Interviewer: The target is a bacterial PepSY domain-containing protein, or possibly one domain of it, and the binder is a nanobody.

Target sequence: MSLLAKWCTLIMMTAALLGGPAQAADELGKDLTSTIALLGLPCGQVVRAKRLGDNDYLATCSNKMTYRVFVNAQGRVVAQKQ

Starting nanobody: QVQLQESGGGLVQPGGSLRLSCAASGSSVDDLNVGWYRQAPGKQREPVAISLFRIFTTYAEPVKGRFTISRDNAQNKVYLQMNSLKPEDTAVYYCWLQNFRTGEESWGQGTQVTVSS

Predicted complex (target, then binder):
């Protein structure tokens, strides 16, 4: 089995409506929702998530708030309202 | 209360690899901040690899690019993959688990890693 066969299987993401790349993006949104809630901040659910870099994300919440969620210089997870 | 057991330590030559394992019970590793610390003789226990809220990961500078922390939710374990080991990595390695809702921590008894010719 070649690497190209693996990529072709990945490209069958029309079946991804059943769990492919959309599922991976949904998992980040769920993790950010949980993180923001545990930081005590209003969000509802994260409906859009964007990776800005390592340990650095932009989360758009269902309540229309936007947070940058990142690890600060002290190694703590913080959320900054945008 | 979360219980844990480390394994996978041992003696290895410089440049070699080891995989440490931390088996957790009493809570899912998905609900925990997890990490690995180490303590060399005569030194303070120091963080090595820390995974927070599943999506934030930090490494101590001396181990970046060589060590990888990971979770196995199906087996409820945390791993530390250690590659390109150096004598300076010789230490007792401790698994660290923390409930991120309550802040409650659990520590293992440690597993010895020795890197020597």
């Amino acid at each position: 089995m070649s690497l190209l066969a693996k990529w072709c299987t990945l490209i069958m993401m029309t079946a991804a409506l059943l769990g492919g790349p959309a599922q991976a993006a949904d998992e980040l949104g769920k993790d950010l929702t949980s993180t923001i809630a545990l930081l005590g901040l209003p969000c509802g659910q994260v409906v859009r998530a964007k990776r800005l870099g390592d340990n650095d994300y932009l989360a758009t919440c269902s309540n229309k708030m936007t947070y940058r969620v990142f690890v600060n210089a002290q190694g703590r997870v913080v959320a900054q309202k945008q | 209360q979360v219980q844990l057991q480390e394994s996978g330590g041992g003696l290895v030559q410089p440049g070699g690899s080891l995989r440490l394992s931390c088996a957790a019970s009493g809570s899912s590793v998905d609900d925990l901040n997890v990490g690995w610390y180490r303590q060399a003789p005569g030194k303070q226990r120091e963080p090595v690899a820390i995974s927070l809220f599943r999506i934030f990961t930090t490494y101590a500078e001396p181990v970046k690019g060589r060590f990888t922390i990971s979770r196995d939710n199906a087996q409820n374990k945390v791993y530390l993959q250690m590659n390109s080991l150096k004598p300076e990595d010789t230490a007792v390695y401790y698994c660290w688990l923390q409930n991120f809702r309550t802040g409650e921590e659990s520590w293992g008894q440690g597993t010895q890693v020795t890197v020597s010719s």

Where is the site?

Designer: It spans the target's helical residues Leu28, Asp31, Leu32, Ser34, Thr35, Leu38 and Leu39, strand residues Tyr57, Val69, Phe70, Val71, Gly75 and Val77, and Asn55 in a loop. Numbering is sequential along each chain, not an antibody scheme. All structures and binding changes here are computed predictions rather than measurements.

Interviewer: The binder's Leu52, in CDR2, rests on target Val77, and Phe100, in CDR3, on target Leu38. Is p.Leu52Val/p.Phe100Asp predicted to bind less well than the starting design?

Designer: Yes, much weaker binding is predicted, and no reliable pose emerges. Shortening one hydrophobic side chain and charging another could each cost packing, but their effects can't be separated here.

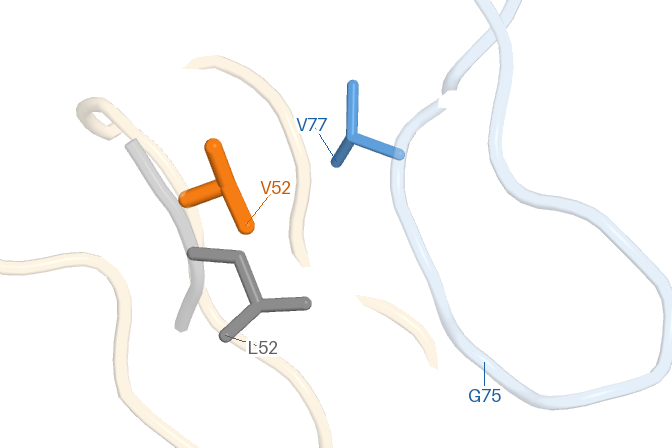
The p.Leu52Val mutation near target Gly75 and Val77, with the old side chain gray, the new one orange and target residues blue. Throughout, dashed lines are the polar contacts of just the one model drawn; the text counts only contacts that most of the models share.

Interviewer: The binder's Phe53 lies against target Thr35, Leu38 and Val77. Is p.Phe53Tyr predicted to make the binder less effective?

Designer: No, more effective, and this mutant becomes the running best. Tyrosine keeps all three partners. It preserves the aromatic ring and adds a hydroxyl that may suit the partly polar surroundings, though no new hydrogen bond appears to explain the gain.

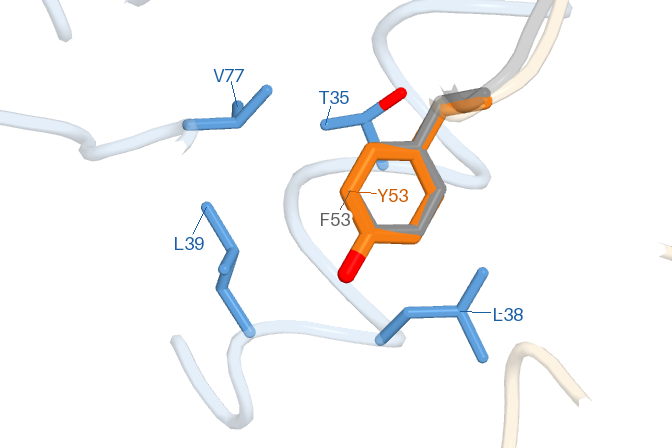
The p.Phe53Tyr mutation with target Thr35, Leu38, Leu39 and Val77.

Interviewer: Gln98, in the binder's CDR3, has no consistent contact with the target. Does p.Gln98Leu enhance predicted binding?

Designer: No, it reduces it. Leucine makes no lasting contact either, so the interface offers no explanation. An effect on the loop's shape is possible.

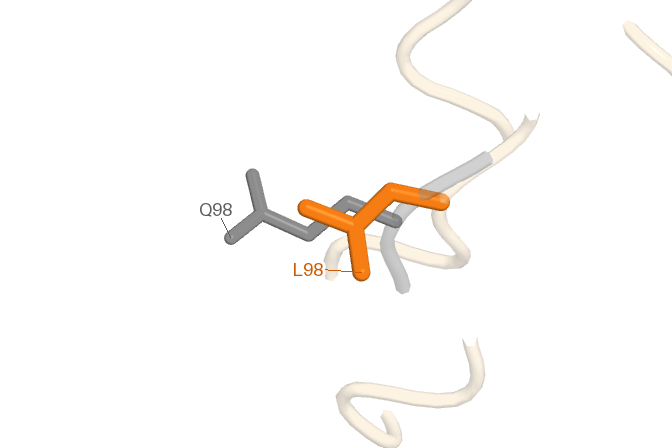
The p.Gln98Leu mutation, with no target residue close enough to draw.

Interviewer: Is p.Leu52Ile, at the binder's contact with target Val77, expected to bind less well than the running best?

Designer: Yes, weaker binding is expected. Isoleucine only grazes Val77, although the binder's Phe56 picks up target Thr35. Isoleucine is as large as leucine but branches nearer the backbone, so shape probably matters here.

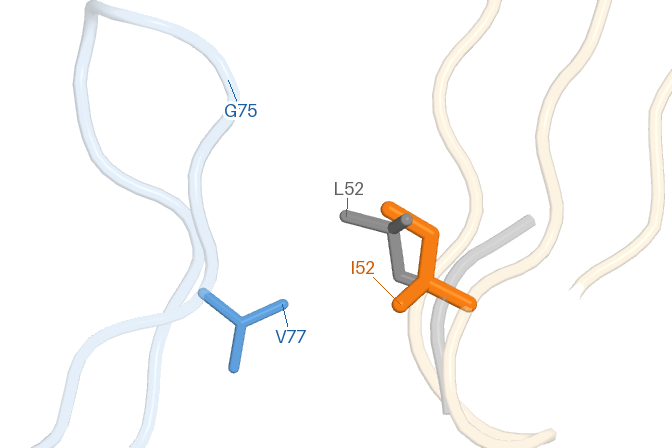
The p.Leu52Ile mutation beside target Gly75 and Val77.

Interviewer: The binder's Leu52 and Phe56 both touch target Val77, and Phe56 also meets target Asn55, Tyr57, Val69, Phe70 and Val71. Is p.Leu52Ser/p.Phe56Leu expected to make the binder less effective?

Designer: Yes, far less effective, with no dependable placement on the target. Serine gives up a hydrophobic contact and leucine replaces a broad ring, so either or both may leave the site underfilled.

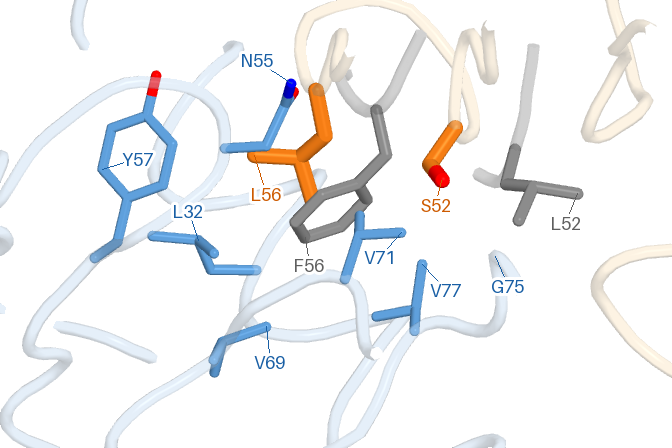
The p.Leu52Ser/p.Phe56Leu mutations among target Leu32, Asn55, Tyr57, Val69, Val71, Gly75 and Val77.

Interviewer: The binder's Tyr53 covers target Thr35, Leu38 and Val77, while Phe100 shares Leu38. Does p.Tyr53Phe/p.Phe100Thr enhance modelled binding?

Designer: No, it greatly reduces it. Phe53 keeps Thr35 and Leu38 but loses Val77, and Thr100 hardly reaches Leu38. The binder's Arg54 gains a salt bridge to target Glu27, which evidently doesn't compensate. This mutant undoes the earlier tyrosine gain, and threonine's short reach probably adds to the cost.

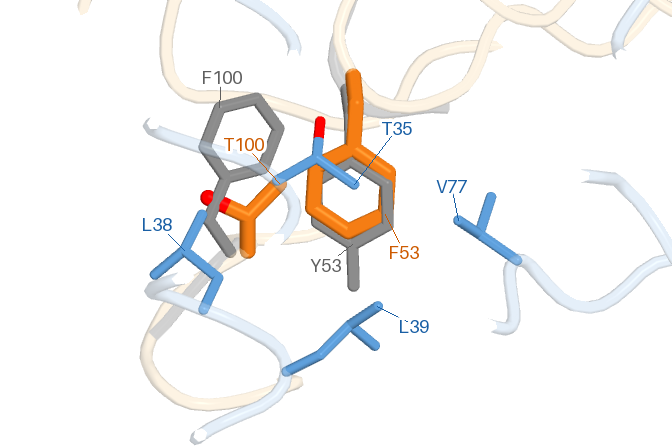
The p.Tyr53Phe/p.Phe100Thr mutations with target Thr35, Leu38, Leu39 and Val77.

Interviewer: In the running best, Ile55 nestles against target Leu28, Asp31 and Leu32, and Phe100 against target Leu38. Is weaker binding predicted for p.Ile55Asn/p.Phe100Asp?

Designer: Yes, much weaker binding is predicted, and the pose is uncertain. Both mutations put polar groups against leucines, where they would presumably shed water without finding good partners. Neither can be blamed alone.

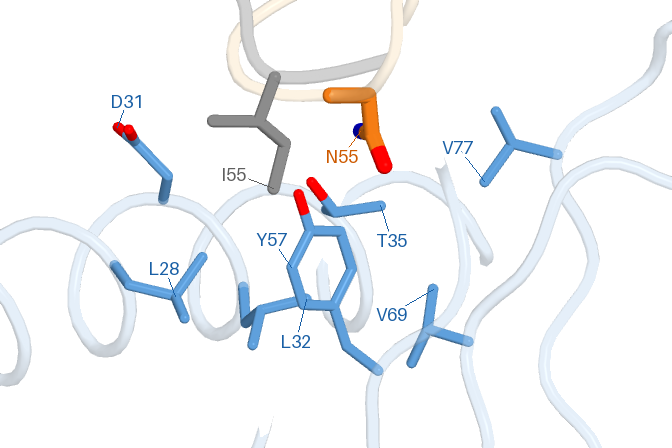
The p.Ile55Asn mutation, laid onto the earlier design's pose, near target Leu28, Asp31, Leu32 and Thr35.

Interviewer: What about p.Tyr53Ile, replacing the ring on target Thr35, Leu38 and Val77? Is the binder predicted to be less effective?

Designer: Yes, far less effective, and it finds no convincing pose. Hydrophobicity alone seems insufficient. A flat ring can probably bridge the target's helix and strand in a way that compact isoleucine cannot.

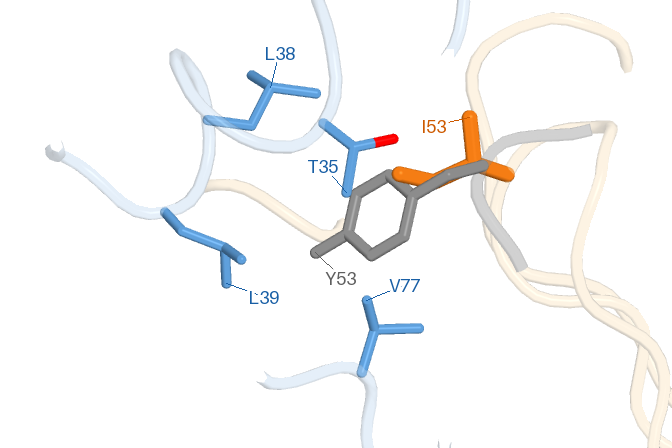
The p.Tyr53Ile mutation with target Thr35, Leu38, Leu39 and Val77.

Interviewer: Does p.Phe100Lys, where the binder leans on target Leu38, enhance predicted binding?

Designer: No, it reduces it. Lysine still lies against Leu38, plausibly through its hydrocarbon stem, but its charged tip gains no partner and may suit this nonpolar spot poorly.

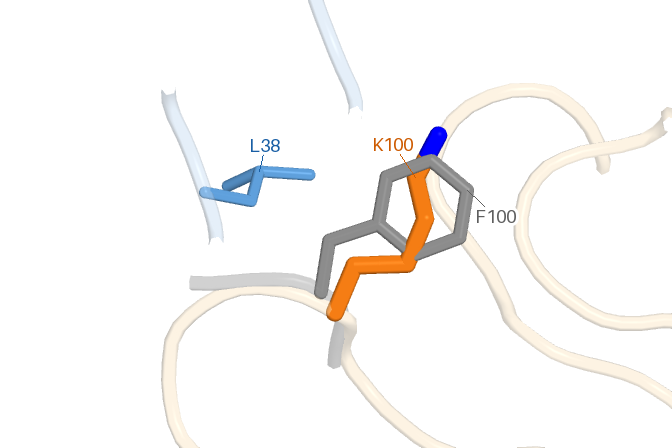
The p.Phe100Lys mutation beside target Leu38.

Interviewer: Is p.Ile55Pro, at the binder's contact with target Leu28, Asp31 and Leu32, expected to bind less well than the running best?

Designer: Yes, far weaker binding is expected, without a trustworthy pose. Proline has less reach, restricts the backbone and lacks an amide hydrogen, so it may disturb both the packing and CDR2's shape.

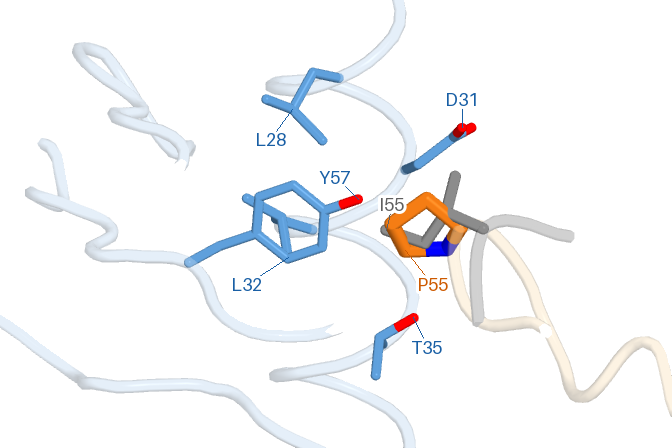
The p.Ile55Pro mutation near target Leu28, Asp31, Leu32, Thr35 and Tyr57.

Interviewer: Is p.Leu52Phe, again at the residue resting on target Val77, expected to make the binder less effective?

Designer: Yes, far less effective. Yet phenylalanine touches target Gly75 as well as Val77, and the binder's Thr58 settles against target Val71. The added contacts don't explain the loss, though the larger ring may nudge the loop out of its preferred fit.

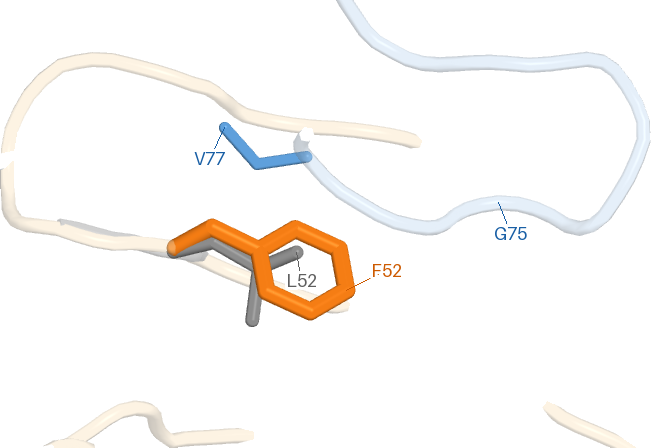
The p.Leu52Phe mutation beside target Gly75 and Val77.

Interviewer: The binder's Phe56 spans target Asn55, Tyr57, Val69, Phe70, Val71 and Val77. Does p.Phe56Ile enhance modelled binding?

Designer: No, it sharply reduces it, and the binder's position becomes uncertain. With only this residue changed, the ring itself looks important, probably because a smaller branched side chain can't cover so much of the strand surface.

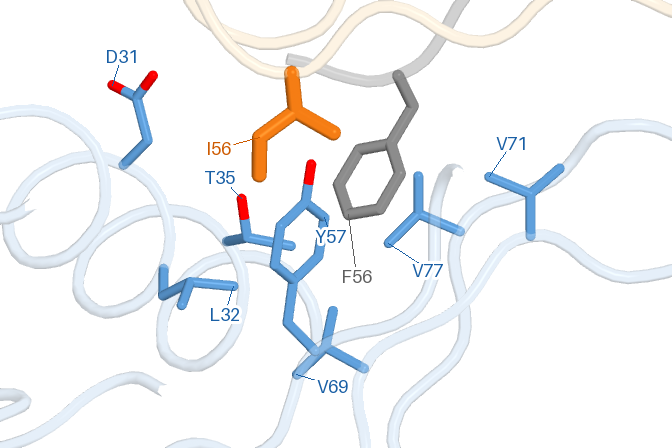
The p.Phe56Ile mutation among target Leu32, Thr35, Tyr57, Val69, Val71 and Val77.

Interviewer: Is weaker binding expected from p.Ile55Thr, facing target Leu28, Asp31 and Leu32?

Designer: Yes, much weaker binding is predicted, again with no reliable pose. Threonine branches like isoleucine but is smaller and more polar. Together with the asparagine and proline mutants, this suggests the target's leucines need a substantial hydrophobic partner.

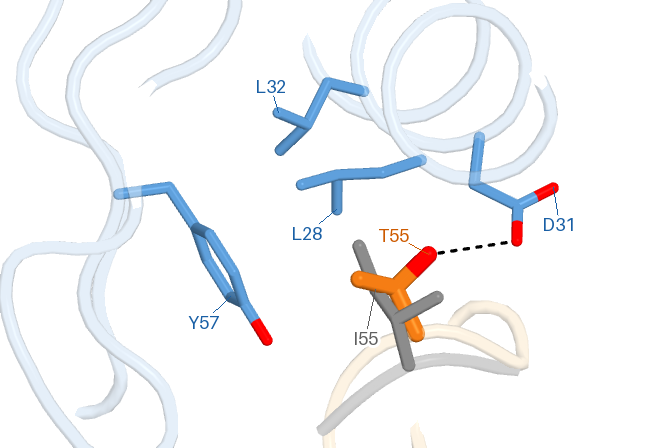
The p.Ile55Thr mutation with target Leu28, Asp31, Leu32 and Tyr57.

Interviewer: The binder's Tyr53 sits on target Thr35, Leu38 and Val77, and Arg101 just brushes Leu38. Is p.Tyr53Arg/p.Arg101Ser predicted to make the binder less effective?

Designer: Yes, far less effective, and no clear binding arrangement emerges. Swapping a ring for a flexible, charged side chain on a largely nonpolar patch is a plausible cause, but the serine may contribute too.

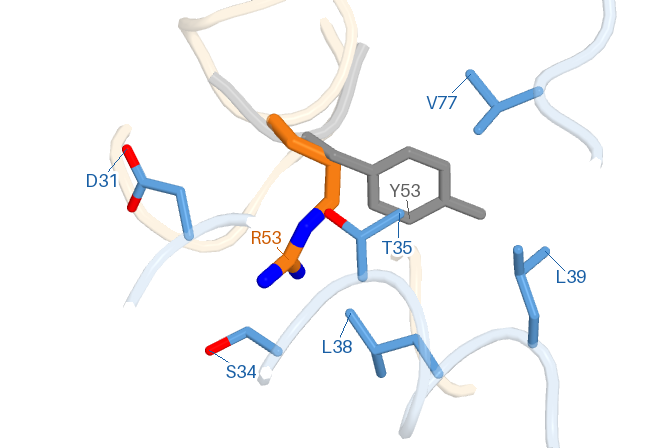
The p.Tyr53Arg mutation, laid onto the earlier design's pose, near target Thr35, Leu38, Leu39 and Val77.

Interviewer: The binder's Thr57 makes a backbone hydrogen bond to target Asn55, and Phe100 touches target Leu38. Does p.Thr57Tyr/p.Phe100Met enhance predicted binding?

Designer: Yes, it enhances it, and both mutations join Tyr53 in the running best. The binder's new Tyr57 keeps the backbone bond, Met100 keeps Leu38, and Arg54 gains a hydrogen bond to target Ser34. A backbone bond can survive a side-chain swap, and flexible, uncharged methionine may mould well to leucine. Neither mutation appears alone, so the credit stays with the pair.

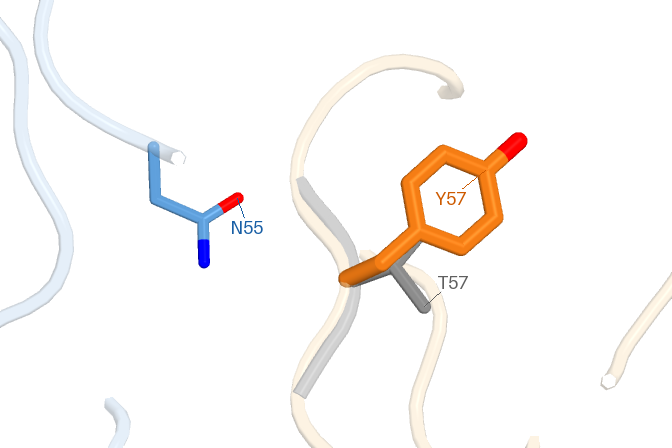
The p.Thr57Tyr mutation beside target Asn55.

Interviewer: The binder's Tyr53 still meets target Thr35, Leu38 and Val77, while Thr58 skims target Asn55 and Val71. Is p.Tyr53Phe/p.Thr58Arg predicted to bind less well than the running best?

Designer: Yes, much weaker binding is predicted. Phe53 holds the same partners and Arg58 lies against target Val71 and Gly75, but the binder's Arg54 loses its bond to target Ser34. Losing the hydroxyl probably hurts, as the earlier comparison suggests, and arginine's bulk or charge may add to that.

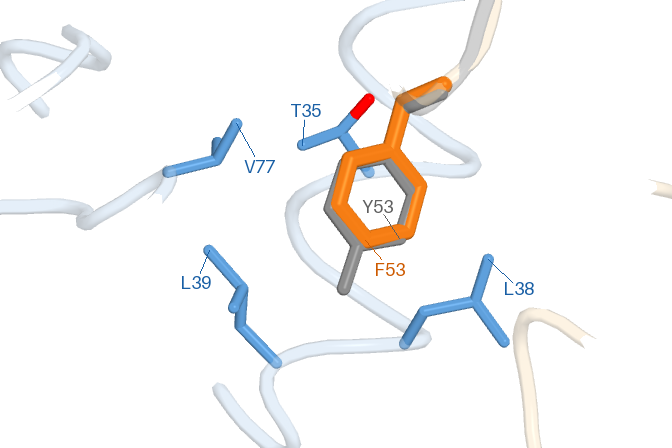
The p.Tyr53Phe mutation with target Thr35, Leu38, Leu39 and Val77.

Interviewer: The binder's Leu52 touches target Val77, and Phe56 the patch of target Asn55, Tyr57, Val69, Phe70, Val71 and Val77. Is p.Leu52Lys/p.Phe56Tyr expected to make the binder less effective?

Designer: Yes, far less effective, with no credible pose. Lysine brings charge to a hydrophobic contact, and tyrosine's hydroxyl may not fit where phenylalanine is closely surrounded. Either could be responsible.

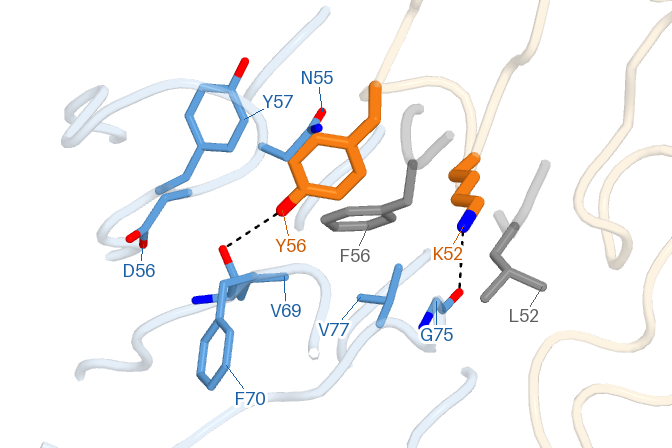
The p.Leu52Lys/p.Phe56Tyr mutations near target Asn55, Tyr57, Val69, Phe70, Gly75 and Val77.

Interviewer: Which design comes out best overall?

Designer: The one carrying p.Phe53Tyr/p.Thr57Tyr/p.Phe100Met. It is predicted to bind far better than the start, with a confidently modelled interface.

Final nanobody: QVQLQESGGGLVQPGGSLRLSCAASGSSVDDLNVGWYRQAPGKQREPVAISLYRIFYTYAEPVKGRFTISRDNAQNKVYLQMNSLKPEDTAVYYCWLQNMRTGEESWGQGTQVTVSS

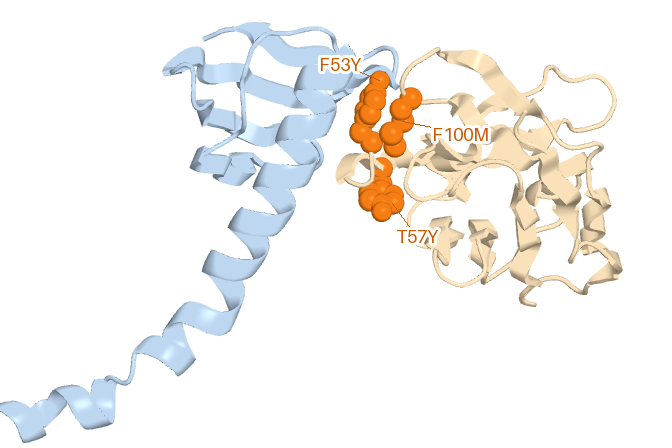
The whole final complex, with the target pale blue, the binder pale orange and the side chains that differ from the start as orange spheres.

Interviewer: So what does this target want from a binder?

Designer: The predictions favor a closely fitted, mostly hydrophobic CDR2. That means leucine at binder position 52 against target Val77, tyrosine at 53 across target Thr35, Leu38 and Val77, isoleucine at 55 against target Asp31 and Leu32, and phenylalanine at 56 over the strands.

Polar contacts accompany that core. The binder's Arg54, never mutated here, forms a salt bridge with target Asp31 and a hydrogen bond with Ser34, while the backbone at binder position 57 bonds to target Asn55. In CDR3, Met100 and Arg101 rest on target Leu38, with methionine favored in combination with tyrosine at 57.

The predictions argue against losing the ring at binder position 53 or 56, shrinking Ile55, reshaping or enlarging Leu52, putting leucine at 98, or placing charged or short polar side chains at 100. Fit appears to matter more than simply adding contacts.